Mutating a minibinder against a PaaI family thioesterase

The binder covered a patch of beta strands and neighboring loops on a PaaI family thioesterase from Eubacteriales. The strands offered a mix of hydrophobic and polar side chains, while the loops beside them carried positive charge. The binder was a helical protein of 78 residues.

Target sequence: MDYEKFKDYFNRKSNFSRSNGITVVKIDRGYAEVETTIEESSLNNMGSLHGGVFYTLADTAAGAASMSYGITSVTLDASVTYIKPGICGKIKAIAKEVSRGRKIGVYDVSIRDENEQLLAKCRFTMYIVGKKIEI

Starting binder sequence: GSVDPANRLTDAELDEQAAQLEALMRAKVPGFDGVSFKQTRKFIRQLDDEGADVISLVRSATPEVLNYMIEDIRALNR

Co-folded model of the target and the binder:
Amino acid sequence: MDYEKFKDYFNRKSNFSRSNGITVVKIDRGYAEVETTIEESSLNNMGSLHGGVFYTLADTAAGAASMSYGITSVTLDASVTYIKPGICGKIKAIAKEVSRGRKIGVYDVSIRDENEQLLAKCRFTMYIVGKKIEI
Amino acid sequence: GSVDPANRLTDAELDEQAAQLEALMRAKVPGFDGVSFKQTRKFIRQLDDEGADVISLVRSATPEVLNYMIEDIRALNR
Repeated sequence: MDYEKFKDYFNRKSNFSRSNGITVVKIDRGYAEVETTIEESSLNNMGSLHGGVFYTLADTAAGAASMSYGITSVTLDASVTYIKPGICGKIKAIAKEVSRGRKIGVYDVSIRDENEQLLAKCRFTMYIVGKKIEI
Repeated sequence: GSVDPANRLTDAELDEQAAQLEALMRAKVPGFDGVSFKQTRKFIRQLDDEGADVISLVRSATPEVLNYMIEDIRALNR
């Protein structure tokens, strides 16, 4: 897999992530780094980043990591633990493969701010669909 | 992720989960017309060996994901 070419393809095709200012910045086998910058429009009514943005960032990272094998996958299940509020600046989600079988992949995603402070931690279970991704 | 052999589903548990999976697919997928019981058992065994709790995952699954699973079940050797 040419991971730079796949990254560019993934960023073009991720309509929902793109509309939320989310960019995949690195892909490797079973691994992805995804970033966004906290904007005022993304804050909840308490002045911190909406939990939905944390989820979307993590789902994008897990998706990129799982599809780094060139095979489509879909999210079956996910859990998110919100640890600290996101206030401003850039945040980064890092997805790491915990396990991968023929049909099931499990990915851990950690979201940190620019100071490496952990903001959220997630686990994603992906169903591997088996369709090749053509880029 | 392989399951510890001591925690592997028994034949009775496979039968029970195969019946449950078919019932869930029938309830959640419009136009569902059945799948082979033997193929469904084989599918559950494969996912269980990968550490997946198939029934728990299917309860949360969308019809789109369930249709992918149905395709996979039907593609297994009988």

On the target, the strands contributed L76, D77, I104, T125 and Y127, and the loops contributed G101, R102, K103 and V129. Every structure and binding outcome described here was predicted by computer, not measured. Each variant was built from the running best, initially the starting binder, and compared with it. Mutations always refer to the binder.

The first variant carried I44V, which shortened a residue in helix 2 that had no consistent contact with the target. It was predicted to be neutral. Valine made no lasting contact either, so the missing carbon probably mattered little to the interface. The starting binder remained the running best.

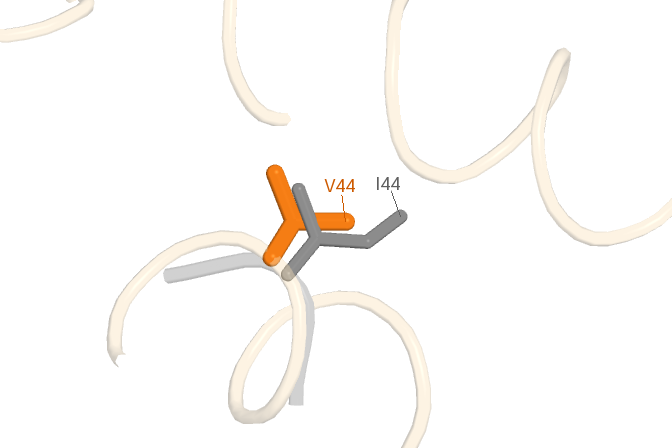
The I44V site, with no target residue near enough to draw; close-ups show the old side chain in gray, the new one in orange and target residues in blue. Throughout, dashed lines are the polar contacts of just the one model drawn; some don't hold up in repeat predictions, and the text doesn't count them.

G1M replaced the binder's N-terminal glycine, which only grazed target S99. This variant ranked about the same as the running best and was not kept. Methionine found no stable partner, perhaps because the end of the chain was too mobile to hold it in place.

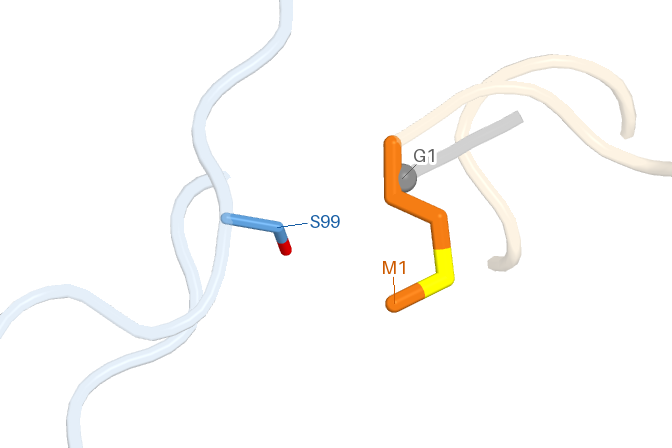
G1M beside target S99.

L57K altered a leucine in helix 3 that lay against target L76, D77 and T125. The mutation was predicted to strengthen binding greatly, and the variant became the running best. Lysine kept all three contacts and added a hydrogen bond to T125. Nearby, binder V54 settled against target I104, while binder L47, A52 and M69 each gave up a contact. Lysine plausibly suited this mixed surface because its carbon chain can rest on a leucine while its amino group reaches polar atoms. The negative charge of D77 may have helped too, although no salt bridge was modelled.

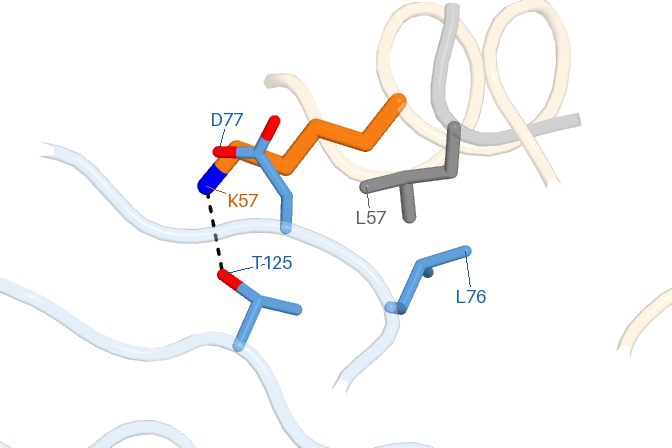
L57K with target L76, D77 and T125.

V54I/A61S combined two mutations. V54, in helix 3, rested on target I104, and A61, in the following loop, just brushed target L76. The pair was computed to be unfavorable and was dropped. Both new side chains only skimmed L76, and position 54 no longer reached I104. Binder K57 gained a salt bridge with target D77 but lost its hydrogen bond to T125. That exchange may have been a poor one, though neither mutation could be blamed individually.

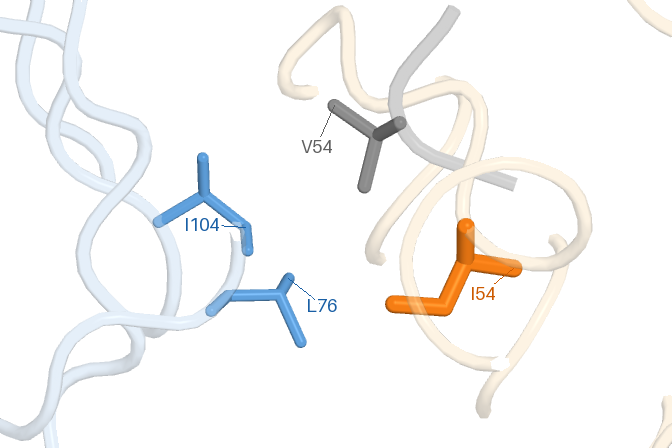
V54I with target L76 and I104.

L47F put an aromatic ring in place of a helix 2 leucine that sat against target I104. It ranked far worse than the running best. Phenylalanine reached target K103 and Y127 as well as I104, but binder E50 and V54 lost their packing against I104, and K57 lost its contact with D77. The ring seemed to make room for itself at its neighbors' expense, a reminder that one residue can touch more of the target while the whole binder fits less well.

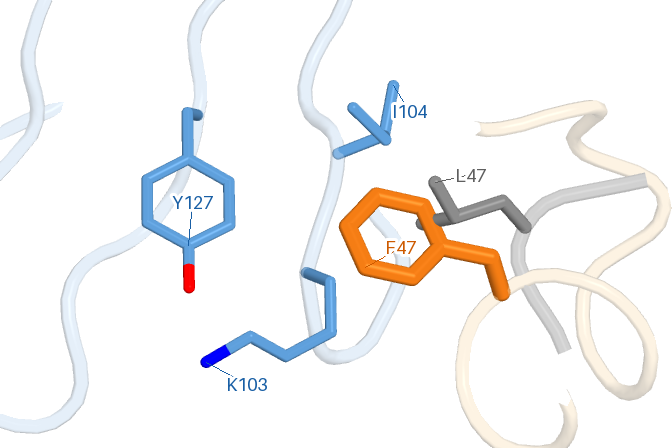
L47F among target K103, I104 and Y127.

K57W returned to position 57, where lysine contacted target L76, D77 and T125 and donated a hydrogen bond to the threonine. The prediction was strongly deleterious, and lysine stayed. Tryptophan lay against L76, I104 and T125, without the D77 contact or the hydrogen bond, and binder V54 came away from I104. Since both leucine and tryptophan fell well short of lysine, the site appeared to favor a flexible chain with a charged tip over hydrophobic bulk.

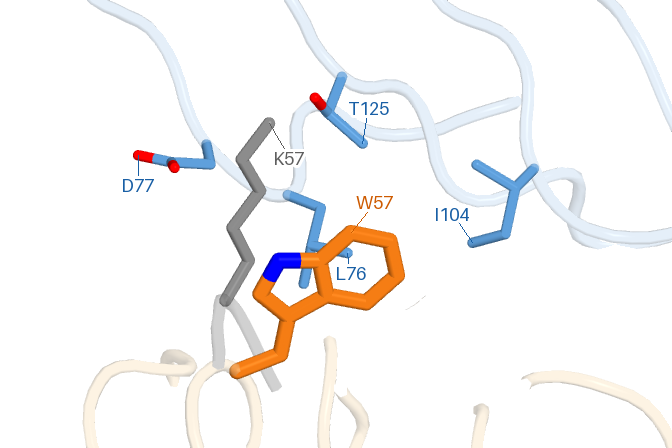
K57W with target L76, D77, I104 and T125.

In L47D/V58M, the mutated residues were the leucine resting on target I104 and a helix 3 valine at the fringe of target L76. Together the mutations were predicted to weaken binding, and neither was carried forward. Aspartate formed a salt bridge with target R102 and hydrogen bonds to the backbone of R102 and K103, while methionine spread over L76, I104 and Y127. However, binder E50 lost its own bonds to those two backbone positions. The new acid may simply have competed with the existing one, but its effect could not be separated from that of the methionine.

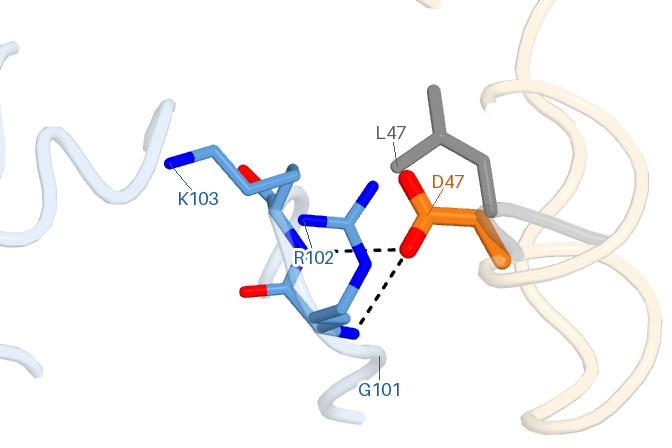
L47D with target G101, R102 and K103, with the old binder laid onto the new pose.

A61Y enlarged the loop alanine that made glancing contact with target L76. This was computed to be highly unfavorable, leaving the running best unchanged. Tyrosine did pack against L76, but binder K57 lost both that leucine and its hydrogen bond to T125, and V54 lost I104. The ring probably intruded on the space that the lysine needed.

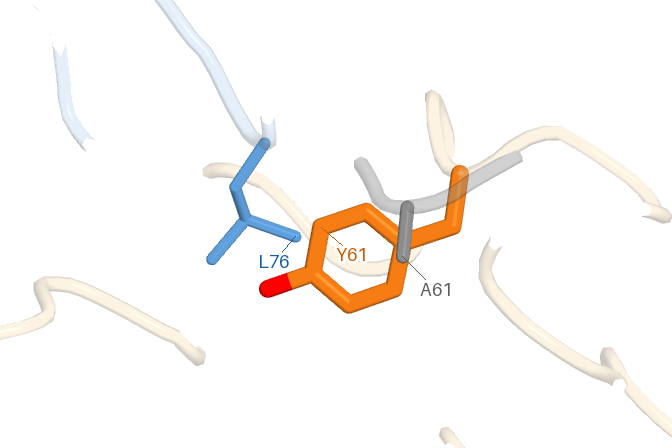
A61Y next to target L76.

E50K/D72E changed two acidic residues. E50, in helix 2, lay along target G101 through I104 and hydrogen-bonded to the backbone of R102, K103 and I104. D72, in helix 4, made a salt bridge with target K103 and a hydrogen bond to Y127. The variant ranked far worse and was discarded. No reliable binding arrangement emerged, so there were no new contacts to interpret. Lysine cannot accept hydrogen bonds from backbone NH groups and could be repelled by this basic loop, but the longer acid at position 72 might also have contributed.

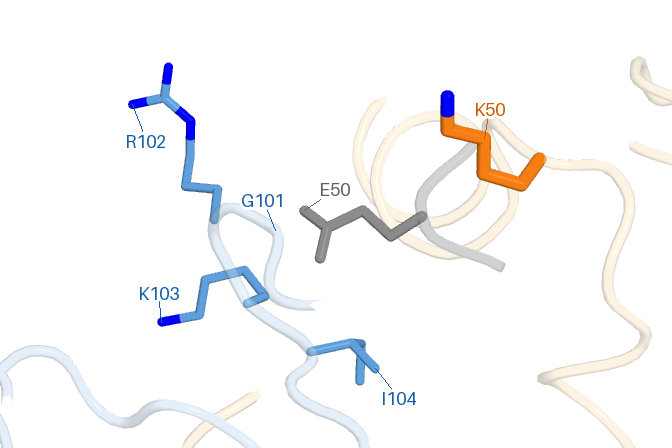
E50K with target G101, R102, K103 and I104, with the variant laid onto the earlier design's pose.

F43W expanded the helix 2 phenylalanine that lay against target Y127. It was predicted to be harmful and was not adopted. Tryptophan kept the packing and added a hydrogen bond to Y127, so the contacts alone did not explain the result. The larger, partly polar ring may have fitted the space less comfortably.

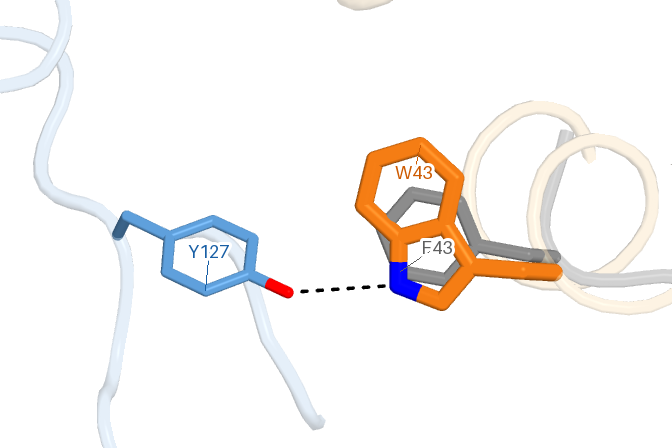
F43W beside target Y127.

E50D shortened the glutamate that bonded to the backbone of target R102, K103 and I104. The prediction was that this would be harmless, and with no clear gain the running best kept glutamate. Aspartate preserved the hydrogen bonds to all three residues, although it no longer packed against K103. The carboxylate apparently mattered more than the exact length of the chain carrying it.

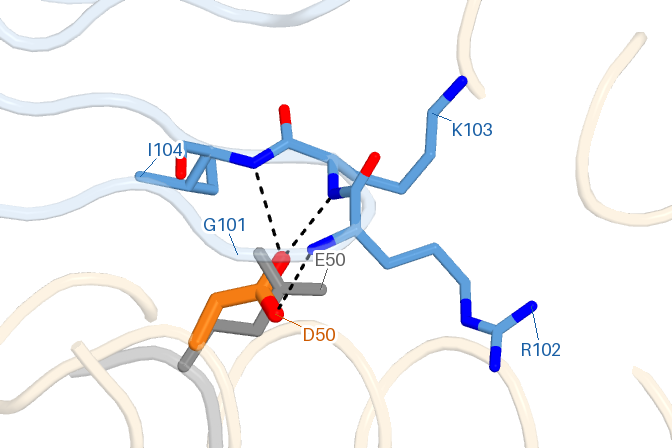
E50D along target G101, R102, K103 and I104.

S60K introduced a positive charge in helix 3, where serine lightly touched target L76 and D77. Predicted binding was essentially unchanged, and the mutation was left behind. This lysine made no persistent contact with the target and may have pointed into solvent. Merely placing a base near D77 did not appear to be enough.

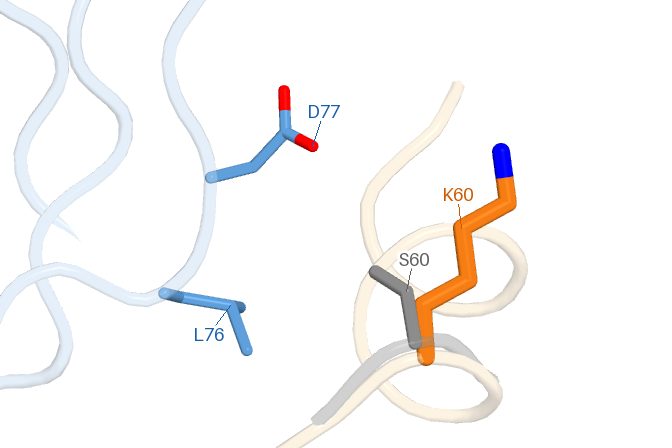
S60K near target L76 and D77.

E50M swapped the glutamate bonded to the target's R102 to I104 backbone for an uncharged side chain of similar length. It was predicted to weaken binding severely and was rejected. Methionine still lay against target K103 and I104, but the backbone hydrogen bonds vanished, and binder L47 lost its contact with I104. Taken with the tolerated aspartate, this suggested that the loop needed an acidic hydrogen-bond acceptor at position 50, and that packing could not substitute.

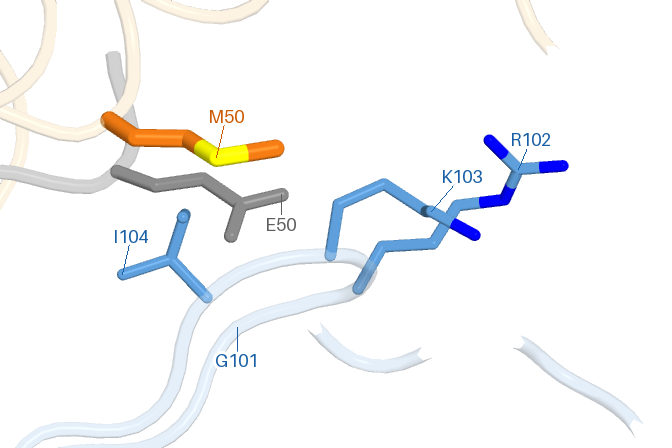
E50M along target G101, R102, K103 and I104.

S2L/Q46L placed leucines in the N-terminal loop and helix 2, replacing two polar residues that had no regular contact with the target. The combination was predicted to be beneficial and became the running best. Binder L2 now rested on target S99, and L46 on target K103. The carbon chain of a lysine is a reasonable partner for leucine, so the gain plausibly came from extra packing around the existing interface. Neither mutation was tested alone, and the credit belonged to the pair.

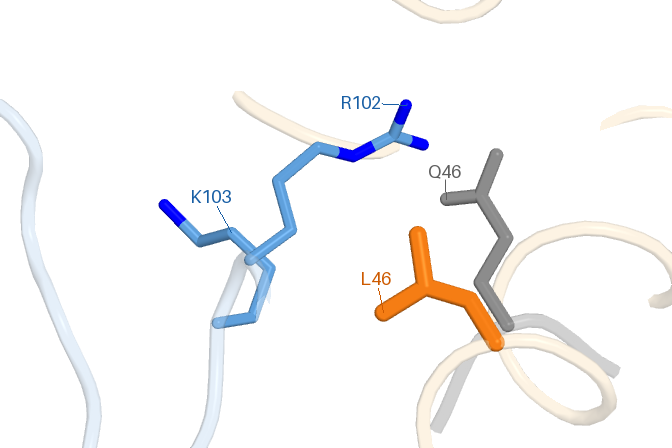
Q46L with target R102 and K103.

F43Y added a hydroxyl to the phenylalanine resting on target Y127. This variant ranked much worse, so phenylalanine was retained. Like tryptophan, tyrosine packed against Y127 and hydrogen-bonded to it, but here binder L46 lost target K103 and binder Y68 lost Y127. Both replacements were larger and more polar than phenylalanine, which suggested that accommodating them cost more than the new bond returned.

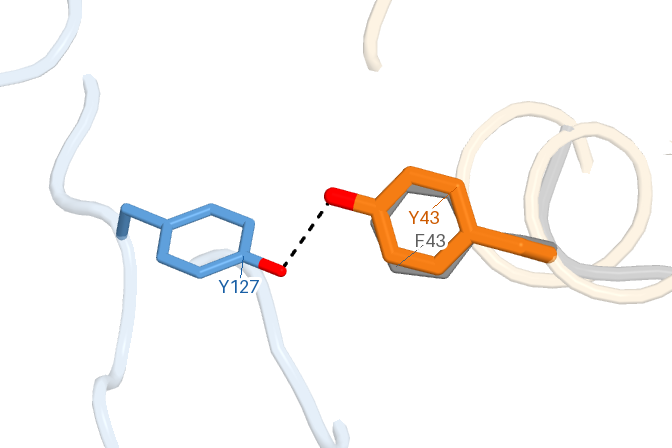
F43Y beside target Y127.

N77P changed a loop residue near the binder's C terminus that had no sustained contact with the target. The effect was computed to be neutral, and the mutation was not kept. Proline also stayed clear of the target, and its backbone restriction probably mattered little so near the end of the chain.

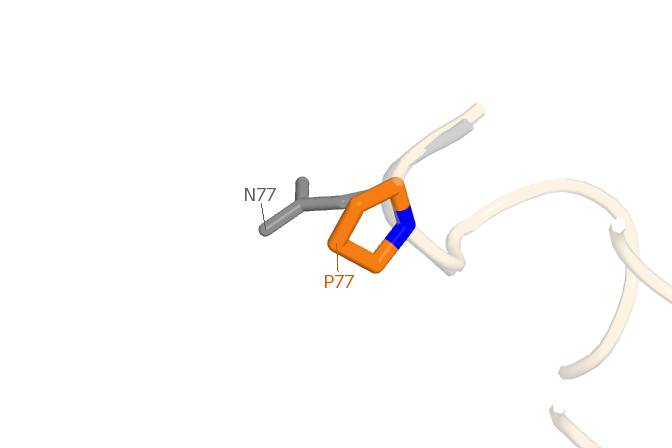
The N77P site, with no target residue near enough to draw.

The best design overall carried S2L/Q46L/L57K. It ranked far better than the starting binder, and its interface was predicted with confidence.

Final binder sequence: GLVDPANRLTDAELDEQAAQLEALMRAKVPGFDGVSFKQTRKFIRLLDDEGADVISKVRSATPEVLNYMIEDIRALNR

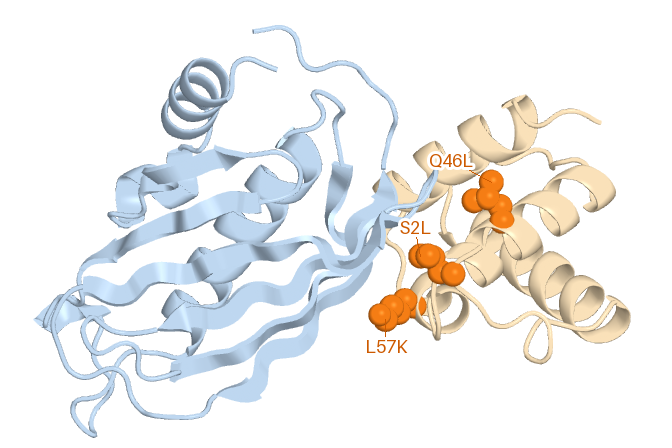
The whole final complex, with the target in pale blue, the binder in pale orange and the side chains that differ from the start as orange spheres.

For this target, the predictions favored two polar anchors. One was an acid at binder position 50, either glutamate or aspartate, accepting hydrogen bonds from the backbone of target R102, K103 and I104. The other was lysine at position 57, lying across target L76 and D77 and bonding to T125. Binder D72 also linked target K103 and Y127, although its importance was never tested in isolation.

Around these anchors, the predictions favored closely fitting hydrophobic residues: phenylalanine at position 43 against target Y127, and L47 and V54 against target I104. Leucines at positions 2 and 46, taken together, extended the contact to target S99 and K103. Binder Y68 and M69 completed the packing around Y127, but were never varied.

The predictions argued against removing the acid at position 50, placing aromatic rings at positions 47, 57 or 61, and using larger, more polar rings at position 43. Single mutations that left a side chain out of contact made little difference, and a new contact was generally not worth having if it displaced the anchors or the packing around them.